How does a binder grip a surface where acidic and greasy side chains sit side by side? This site on an excisionase from Streptomyces is largely helical, with loops alongside. Its carboxylates need water or polar partners, while its alanines, leucines and isoleucine offer nonpolar surface.

Target sequence: MPSPLLTDIYAAALSVKQRPATVRKWVNRGELTHHGYDHRRRVVVDLEELQALVIAKQTPQDVNAA

Starting binder, a nanobody (VHH) of 116 residues: QLQLVESGGGLVQAGGSMRLSCAASGTSRIYAMGWHRQAPGKQRELVAKIIGKGPEYDDSVKGRFTISRDNTKNTVYLQMNSLKVEDTAVYYCAAVPVVYGPRYYWGQGTQVTVSS

Modelled complex:
């Protein structure tokens, strides 16, 4: 099984230019997988999954217009 | 490279049923899959998709169409019941993979024709 790119919710949010609260909301809604907590008790997510989630929430016209 | 192949389209009488399938090949990690359709003279529109928390449907097909996904086969299905003439369109499979450079990928489309 391929290794996910696990990171804390704050680093993940910064990477996709989102607020941490938004990413946390996606986890709570089951739209993004909860990968447990790191040693600082921050929610951990898969960065590749998060990137795909952002694309999937856009309409194809918005993504393919470029 | 992700490739999507639709099947199951054809001619059906109004009130009838039809099941579309879309198999993905190339990459194995696909975050979202769904169906869009384009009728003559109209823009391509969403029919149904599965992401995260489950299926979403366009209002025009709710209660008549059911989307499902077999993640072990990277295949998405669209069960279409109570078909109407206005459902006539080319149906396209769409997918968003998790792997490098996520974006929408499209199939070639399958024609669905509903006769009165």
């Amino acid at each position: 099984m391929p290794s996910p790119l696990l990171t804390d919710i704050y680093a993940a949010a910064l990477s996709v230019k989102q607020r941490p609260a938004t990413v946390r909301k996606w986890v709570n809604r089951g739209e993004l997988t909860h990968h447990g907590y790191d040693h600082r008790r921050r929610v951990v997510v898969d960065l590749e999954e998060l990137q795909a989630l952002v694309i999937a929430k856009q309409t194809p016209q918005d993504v393919n217009a470029a | 490279q992700l490739q999507l192949v639709e099947s199951g389209g054809g001619l059906v009488q109004a009130g009838g049923s039809m099941r579309l399938s879309c198999a993905a090949s190339g990459t194995s990690r696909i975050y979202a899959m769904g169906w869009h359709r384009q009728a003559p003279g109209k823009q391509r529109e969403l029919v149904a998709k599965i992401i995260g928390k489950g299926p979403e449907y366009d209002d025009s097909v709710k209660g008549r169409f059911t989307i499902s996904r077999d993640n072990t086969k990277n295949t998405v299905y669209l069960q279409m019941n109570s078909l109407k003439v206005e459902d006539t369109a080319v149906y396209y499979c769409a997918a968003v993979p998790v792997v490098y450079g996520p974006r929408y990928y499209w199939g070639q489309g399958t024609q669905v024709t509903v006769s009165s």

Every structure and every effect on binding here is a computational prediction, not a measurement. Residues are numbered sequentially along each chain, rather than by an antibody scheme, and CDR1 to CDR3 are the binder's variable loops. Each mutant is made from and compared with the current lead, initially the starting design.

## Mutant 1: Y104G

Problem: If Y104G is the only difference from the current lead, does predicted binding stay the same?

Solution: No, it falls sharply. In CDR3, Tyr104 packs against target Ile55, Pro60 and Val63 and hydrogen-bonds to the backbone of Ala56 and Gln58. Glycine has no side chain for either job, and the mutant cannot be placed reliably on the target.

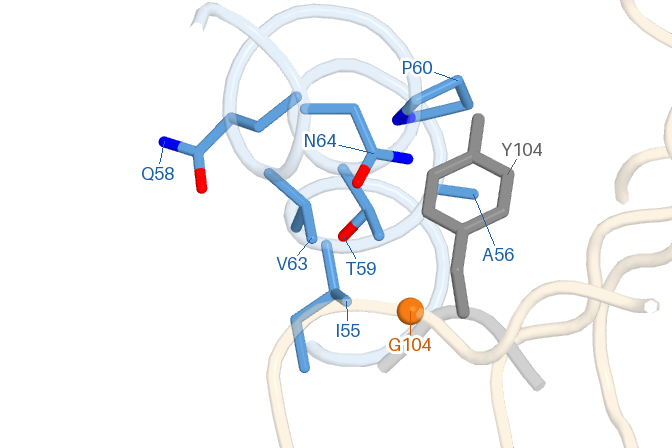
Y104G is shown near target Ile55, Ala56, Gln58, Pro60 and Val63, with the old side chain gray, the new residue orange and the target blue. The close-ups each come from a single predicted structure, whose polar contacts are dashed; the text counts only contacts that most of the models share.

## Mutant 2: V96F

Problem: Is the V96F mutant expected to bind better or worse than the current lead?

Solution: Far worse. Val96 in CDR3 rests against Ala52, Ile55 and Ala56 on the target helix. With phenylalanine, no convincing complex emerges, probably because the ring is too large for such a close fit.

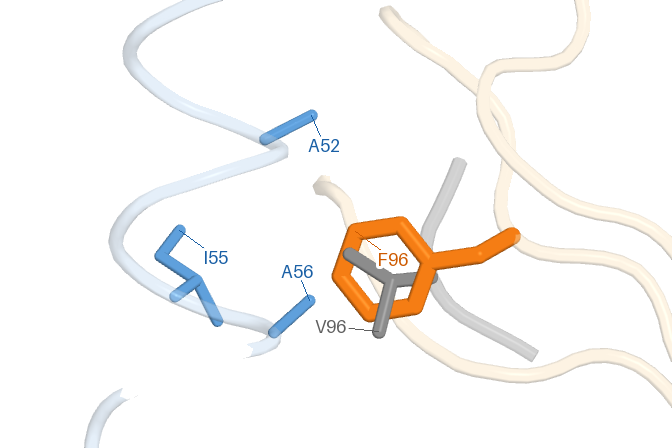
V96F is shown with target Ala52, Ile55 and Ala56.

## Mutant 3: Y31F/P102S

Problem: In which direction does Y31F/P102S push predicted binding?

Solution: It stays about level, and the current lead stands. In CDR1, Phe31 keeps tyrosine's packing against target Glu49, Ala52, Leu53 and Ala56 but loses its hydrogen bond to the Glu31 backbone. In CDR3, Pro102 lies against target Gln51 and Ala52, whereas serine only grazes Ile55. Binder Trp106 gains contact with target Val63, and binder Arg29 loses its salt bridge to target Asp46. The effects of the two changes cannot be separated.

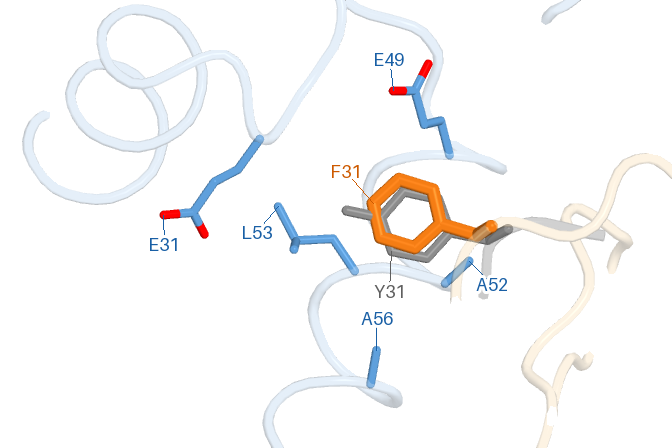
Y31F is shown with target Glu31, Glu49, Ala52, Leu53 and Ala56.

## Mutant 4: G52T

Problem: Is G52T harmful or helpful to the modelled complex?

Solution: It is roughly neutral and is not kept. Gly52 in CDR2 skims target Gly30 and Glu31. Threonine adds only a faint touch on target Glu49, apparently too little to matter.

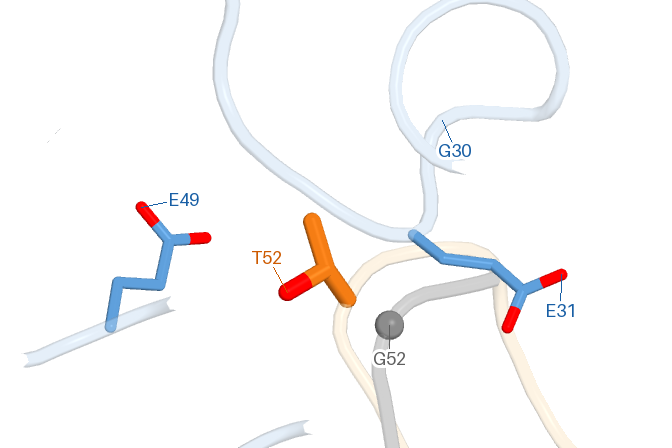
G52T is shown with target Gly30, Glu31 and Glu49.

## Mutant 5: V96Y

Problem: With V96Y as the sole change, does predicted binding hold steady?

Solution: No, it drops steeply. Valine's fit against target Ala52, Ile55 and Ala56 gives way to an uncertain binding arrangement. Like phenylalanine, tyrosine probably crowds the helix.

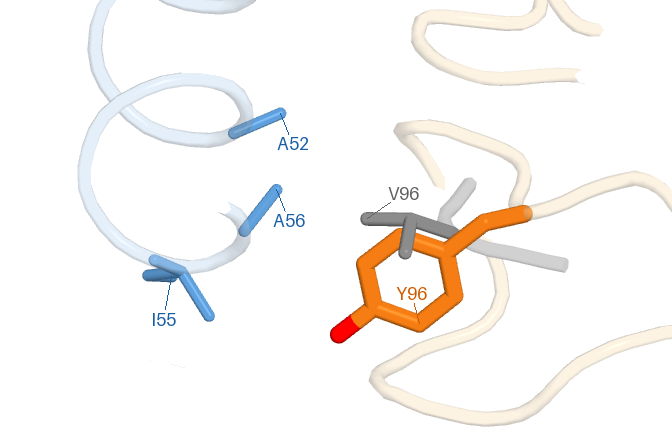
V96Y is shown with target Ala52, Ile55 and Ala56.

## Mutant 6: R103Y

Problem: Should someone ordering the R103Y mutant expect better or worse binding?

Solution: Worse, according to the prediction. Arg103 in CDR3 only brushes target Ile55, yet the tyrosine mutant has no dependable placement. That marginal contact does not explain the loss.

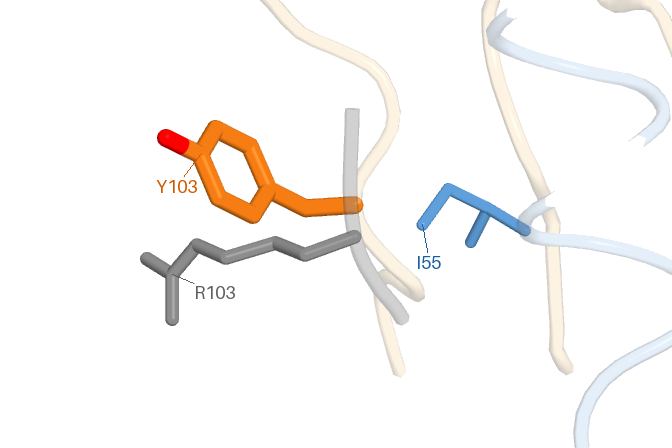
R103Y is shown with target Ile55.

## Mutant 7: K53T

Problem: Which way does K53T move computed binding?

Solution: Upward, and this mutant becomes the current lead. Lys53 in CDR2 lightly touches target Arg29, Gly30 and Glu31, while threonine grazes only that arginine. Removing a positive charge near another may help, but the contacts leave the cause uncertain. The gain comes even though the binder's own Arg29 loses its salt bridge to target Asp46.

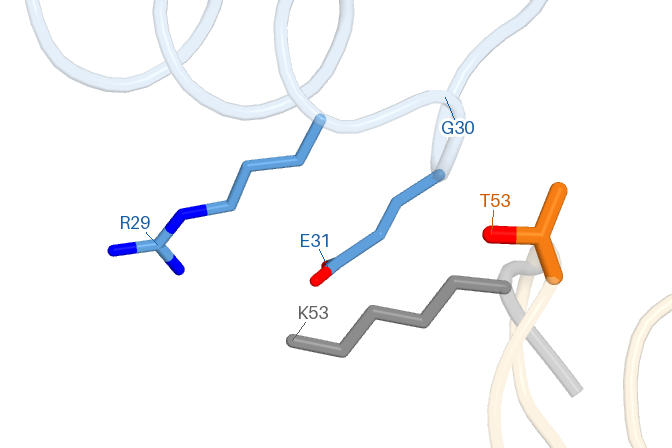
K53T is shown with target Arg29, Gly30 and Glu31.

## Mutant 8: V99S

Problem: Does V99S help or harm the predicted complex?

Solution: It harms it. Either residue at this CDR3 position makes only glancing contact with target Glu48. Elsewhere, binder Arg29 loses a salt bridge that it makes to target Glu49 in the current lead, and binder Glu56 comes close to the like-charged target Glu31. The cost may therefore be indirect, through poorer charge pairing.

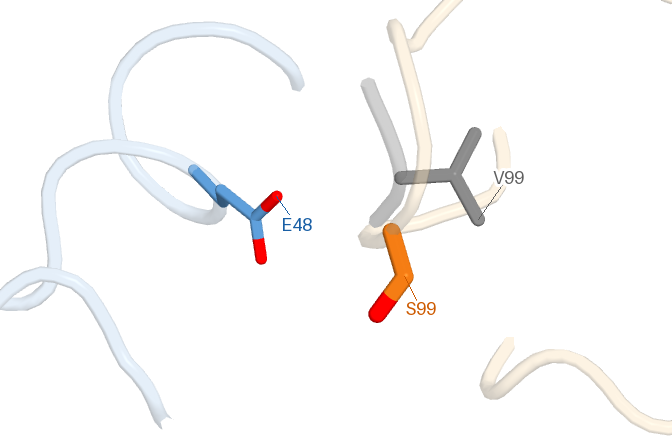
V99S is shown with target Glu48.

## Mutant 9: Y104A

Problem: If only Y104A is introduced, is computed binding unchanged?

Solution: No, it decreases greatly. In the current lead, Tyr104 packs against target Ile55 and Ala56 and hydrogen-bonds to the backbone of Ala56 and Gln58. Alanine yields no trustworthy pose, presumably because a methyl group replaces neither ring nor hydroxyl.

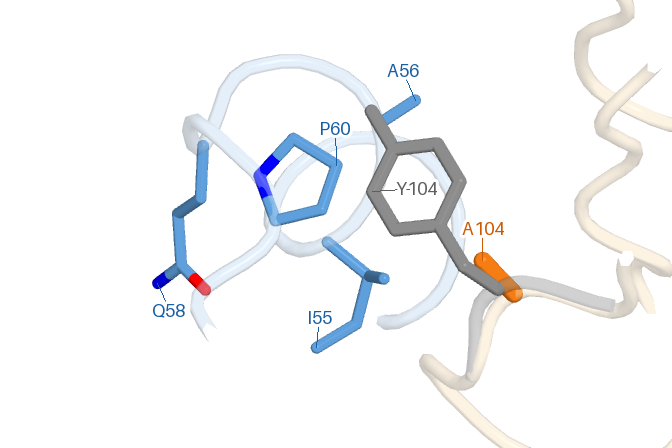
Y104A is laid onto the earlier design's pose beside target Ile55, Ala56, Gln58 and Pro60.

## Mutant 10: V96I

Problem: Is the V96I mutant predicted to bind better or worse than the current lead?

Solution: Much worse. Isoleucine is just one carbon larger than the valine that meets target Ala52, Ile55 and Ala56, yet the binder's placement becomes unreliable. Together with the aromatic replacements, this suggests almost no spare room.

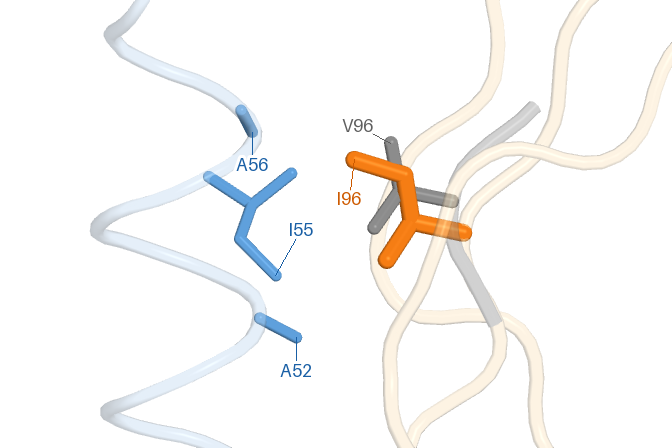
V96I is shown with target Ala52, Ile55 and Ala56.

## Mutant 11: Y104V

Problem: In which direction does Y104V shift predicted binding?

Solution: Steeply downward. Valine is nonpolar, but it lacks tyrosine's reach and cannot supply its hydrogen bonds to the target backbone at Ala56 and Gln58. No credible complex is found, so a small greasy side chain seems insufficient.

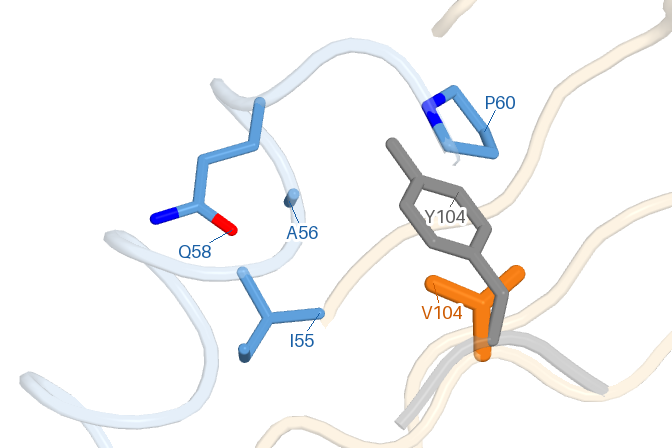
Y104V is laid onto the earlier design's pose beside target Ile55, Ala56, Gln58 and Pro60.

## Mutant 12: I51D

Problem: Is I51D helpful or harmful to the computed complex?

Solution: Harmful. Ile51 in CDR2 brushes target Ala56 and Lys57, while aspartate makes no lasting contact. Binder Arg29 switches its salt bridge from target Glu49 to Asp46, and binder Val99 picks up target Pro2. Putting a charge in place of a hydrophobic residue may unsettle CDR2, though the contacts do not establish this.

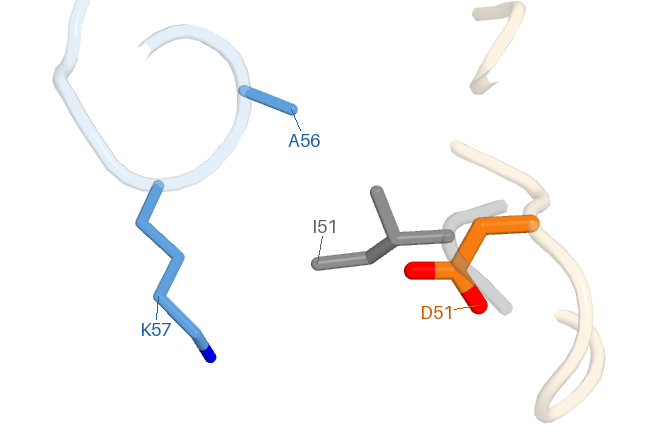
I51D is shown with target Ala56 and Lys57.

## Mutant 13: G101N

Problem: If G101N is the only difference, does predicted binding remain the same?

Solution: No, it increases, and G101N joins K53T in the current lead. Gly101 in CDR3 has no consistent partner, whereas Asn101 makes a backbone hydrogen bond to target Gln51. Asparagine is less flexible than glycine and may hold the loop in a shape that suits this bond.

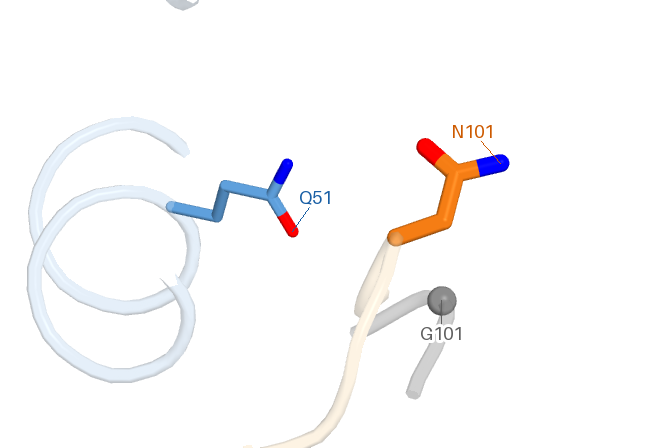
G101N is shown with target Gln51.

## Mutant 14: V96Y

Problem: Built on this new lead, is V96Y expected to bind better or worse?

Solution: Far worse again. Binder Val96 still sits against target Ala52, Ile55 and Ala56, and tyrosine again leaves the pose unresolved. The changes elsewhere appear to have made no extra room.

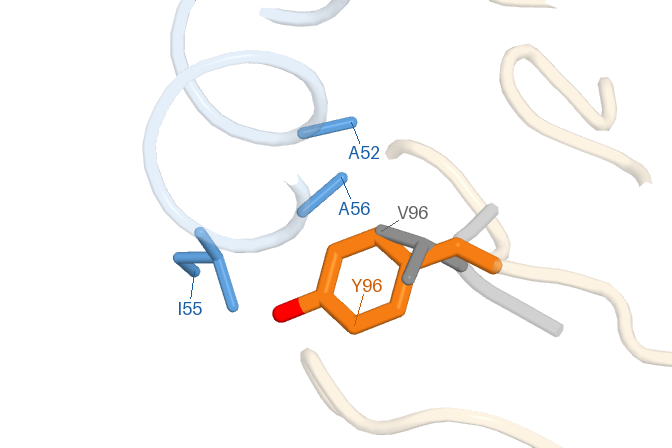
V96Y is shown with target Ala52, Ile55 and Ala56.

## Mutant 15: I51L/G52Y

Problem: Which way does I51L/G52Y push modelled binding?

Solution: Upward, and both changes enter the current lead. Leu51, like isoleucine, just grazes target Ala56. Where Gly52 skims target Gly30 and Glu31, Tyr52 packs against Glu49 and hydrogen-bonds to it. Binder Arg29 also regains its salt bridge to target Asp46. Tyrosine may supply the reach that threonine lacks, but neither change is tested alone, so the credit belongs to the pair.

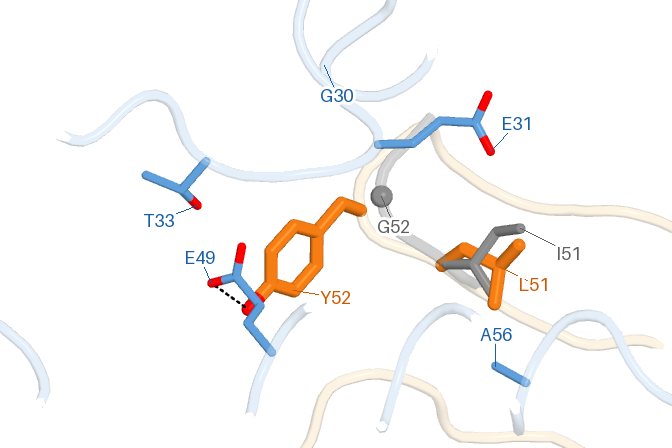
I51L/G52Y is shown with target Gly30, Glu31, Thr33, Glu49 and Ala56.

## Mutant 16: Y100M

Problem: Does Y100M harm or help the predicted complex?

Solution: Neither to any real extent, so tyrosine stays. Tyr100 in CDR3 lies against target Leu5, Glu48 and Gln51 and makes a backbone hydrogen bond to Glu48. Methionine loses the bond but keeps the packing and adds target Leu47, which may compensate.

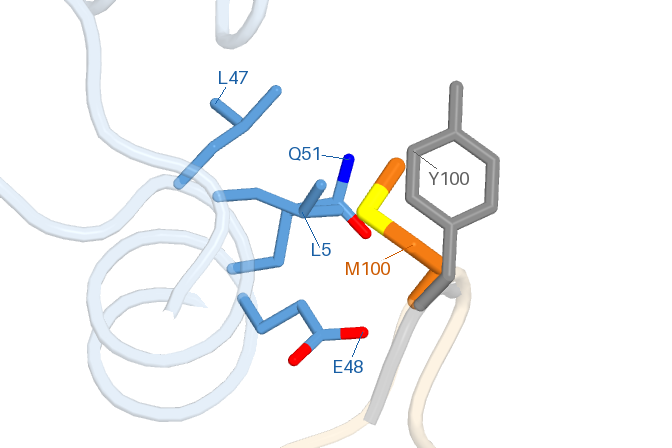
Y100M is shown with target Leu5, Leu47, Glu48 and Gln51.

## Mutant 17: Y31V

Problem: With Y31V alone, does computed binding stay where it is?

Solution: No, it decreases. Valine retains contact with target Ala52 and Leu53 but gives up Glu49, Ala56 and the hydrogen bond to the Glu31 backbone. Binder Tyr52 also loses its hold on target Glu49, and binder Tyr100 its backbone bond to Glu48. The broad ring seems both to cover the helix and to support nearby contacts.

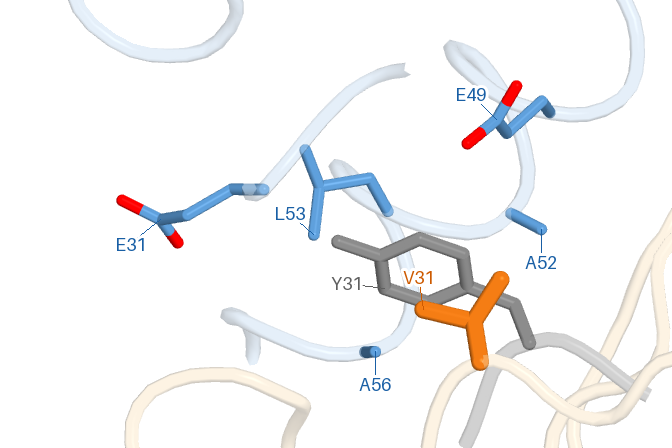
Y31V is shown with target Glu31, Glu49, Ala52, Leu53 and Ala56.

## Mutant 18: Y100L

Problem: Should someone ordering the Y100L mutant expect better or worse binding?

Solution: Neither; predicted binding is about the same, and the change is not kept. Leucine retains target Leu5 and Glu48 and adds Leu47, but loses Gln51 and the backbone bond to Glu48. Binder Pro102 gains contact with target Ile55. As with methionine, a sizeable nonpolar side chain appears sufficient.

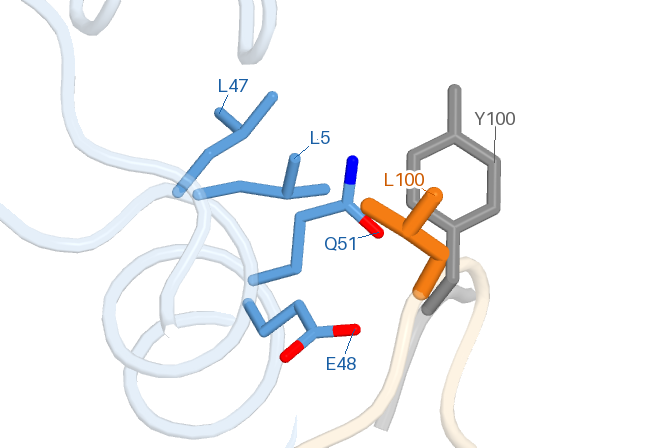
Y100L is shown with target Leu5, Leu47, Glu48 and Gln51.

## What this target wants

The best design overall carries I51L/G52Y/K53T/G101N. It is predicted to bind far better than the starting design, and its interface is modelled with confidence.

Final sequence: QLQLVESGGGLVQAGGSMRLSCAASGTSRIYAMGWHRQAPGKQRELVAKILYTGPEYDDSVKGRFTISRDNTKNTVYLQMNSLKVEDTAVYYCAAVPVVYNPRYYWGQGTQVTVSS

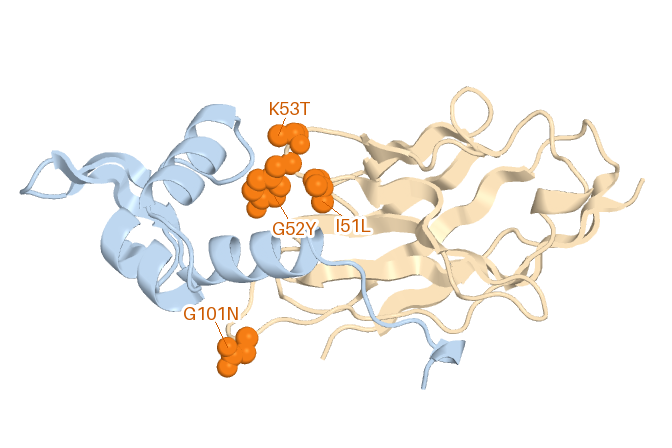
The whole final complex is shown with the target pale blue, the binder pale orange and the side chains that differ from the start as orange spheres.

The predictions favor a binder that covers the target helix around Ala52, Ile55 and Ala56 with closely fitted side chains. Binder position 96 calls for valine, and position 104 for tyrosine, which combines packing with hydrogen bonds to the target backbone. Position 31 appears to need an aromatic ring, although its hydroxyl is dispensable, at least alongside P102S.

Around this core, the predictions favor binder Thr53, Asn101 and the Leu51/Tyr52 pair. The target's acids find polar partners in the final model, with binder Tyr52 bonding to Glu49 and binder Arg29 bridging to Asp46 and Glu49. Binder position 100 accepts tyrosine, methionine or leucine about equally.

The changes to avoid most, by these predictions, are larger side chains at binder position 96, even isoleucine, and small ones at 104. Y31V, I51D, V99S and R103Y also lower predicted binding, and the last three warn that a residue with little target contact is not necessarily free to change.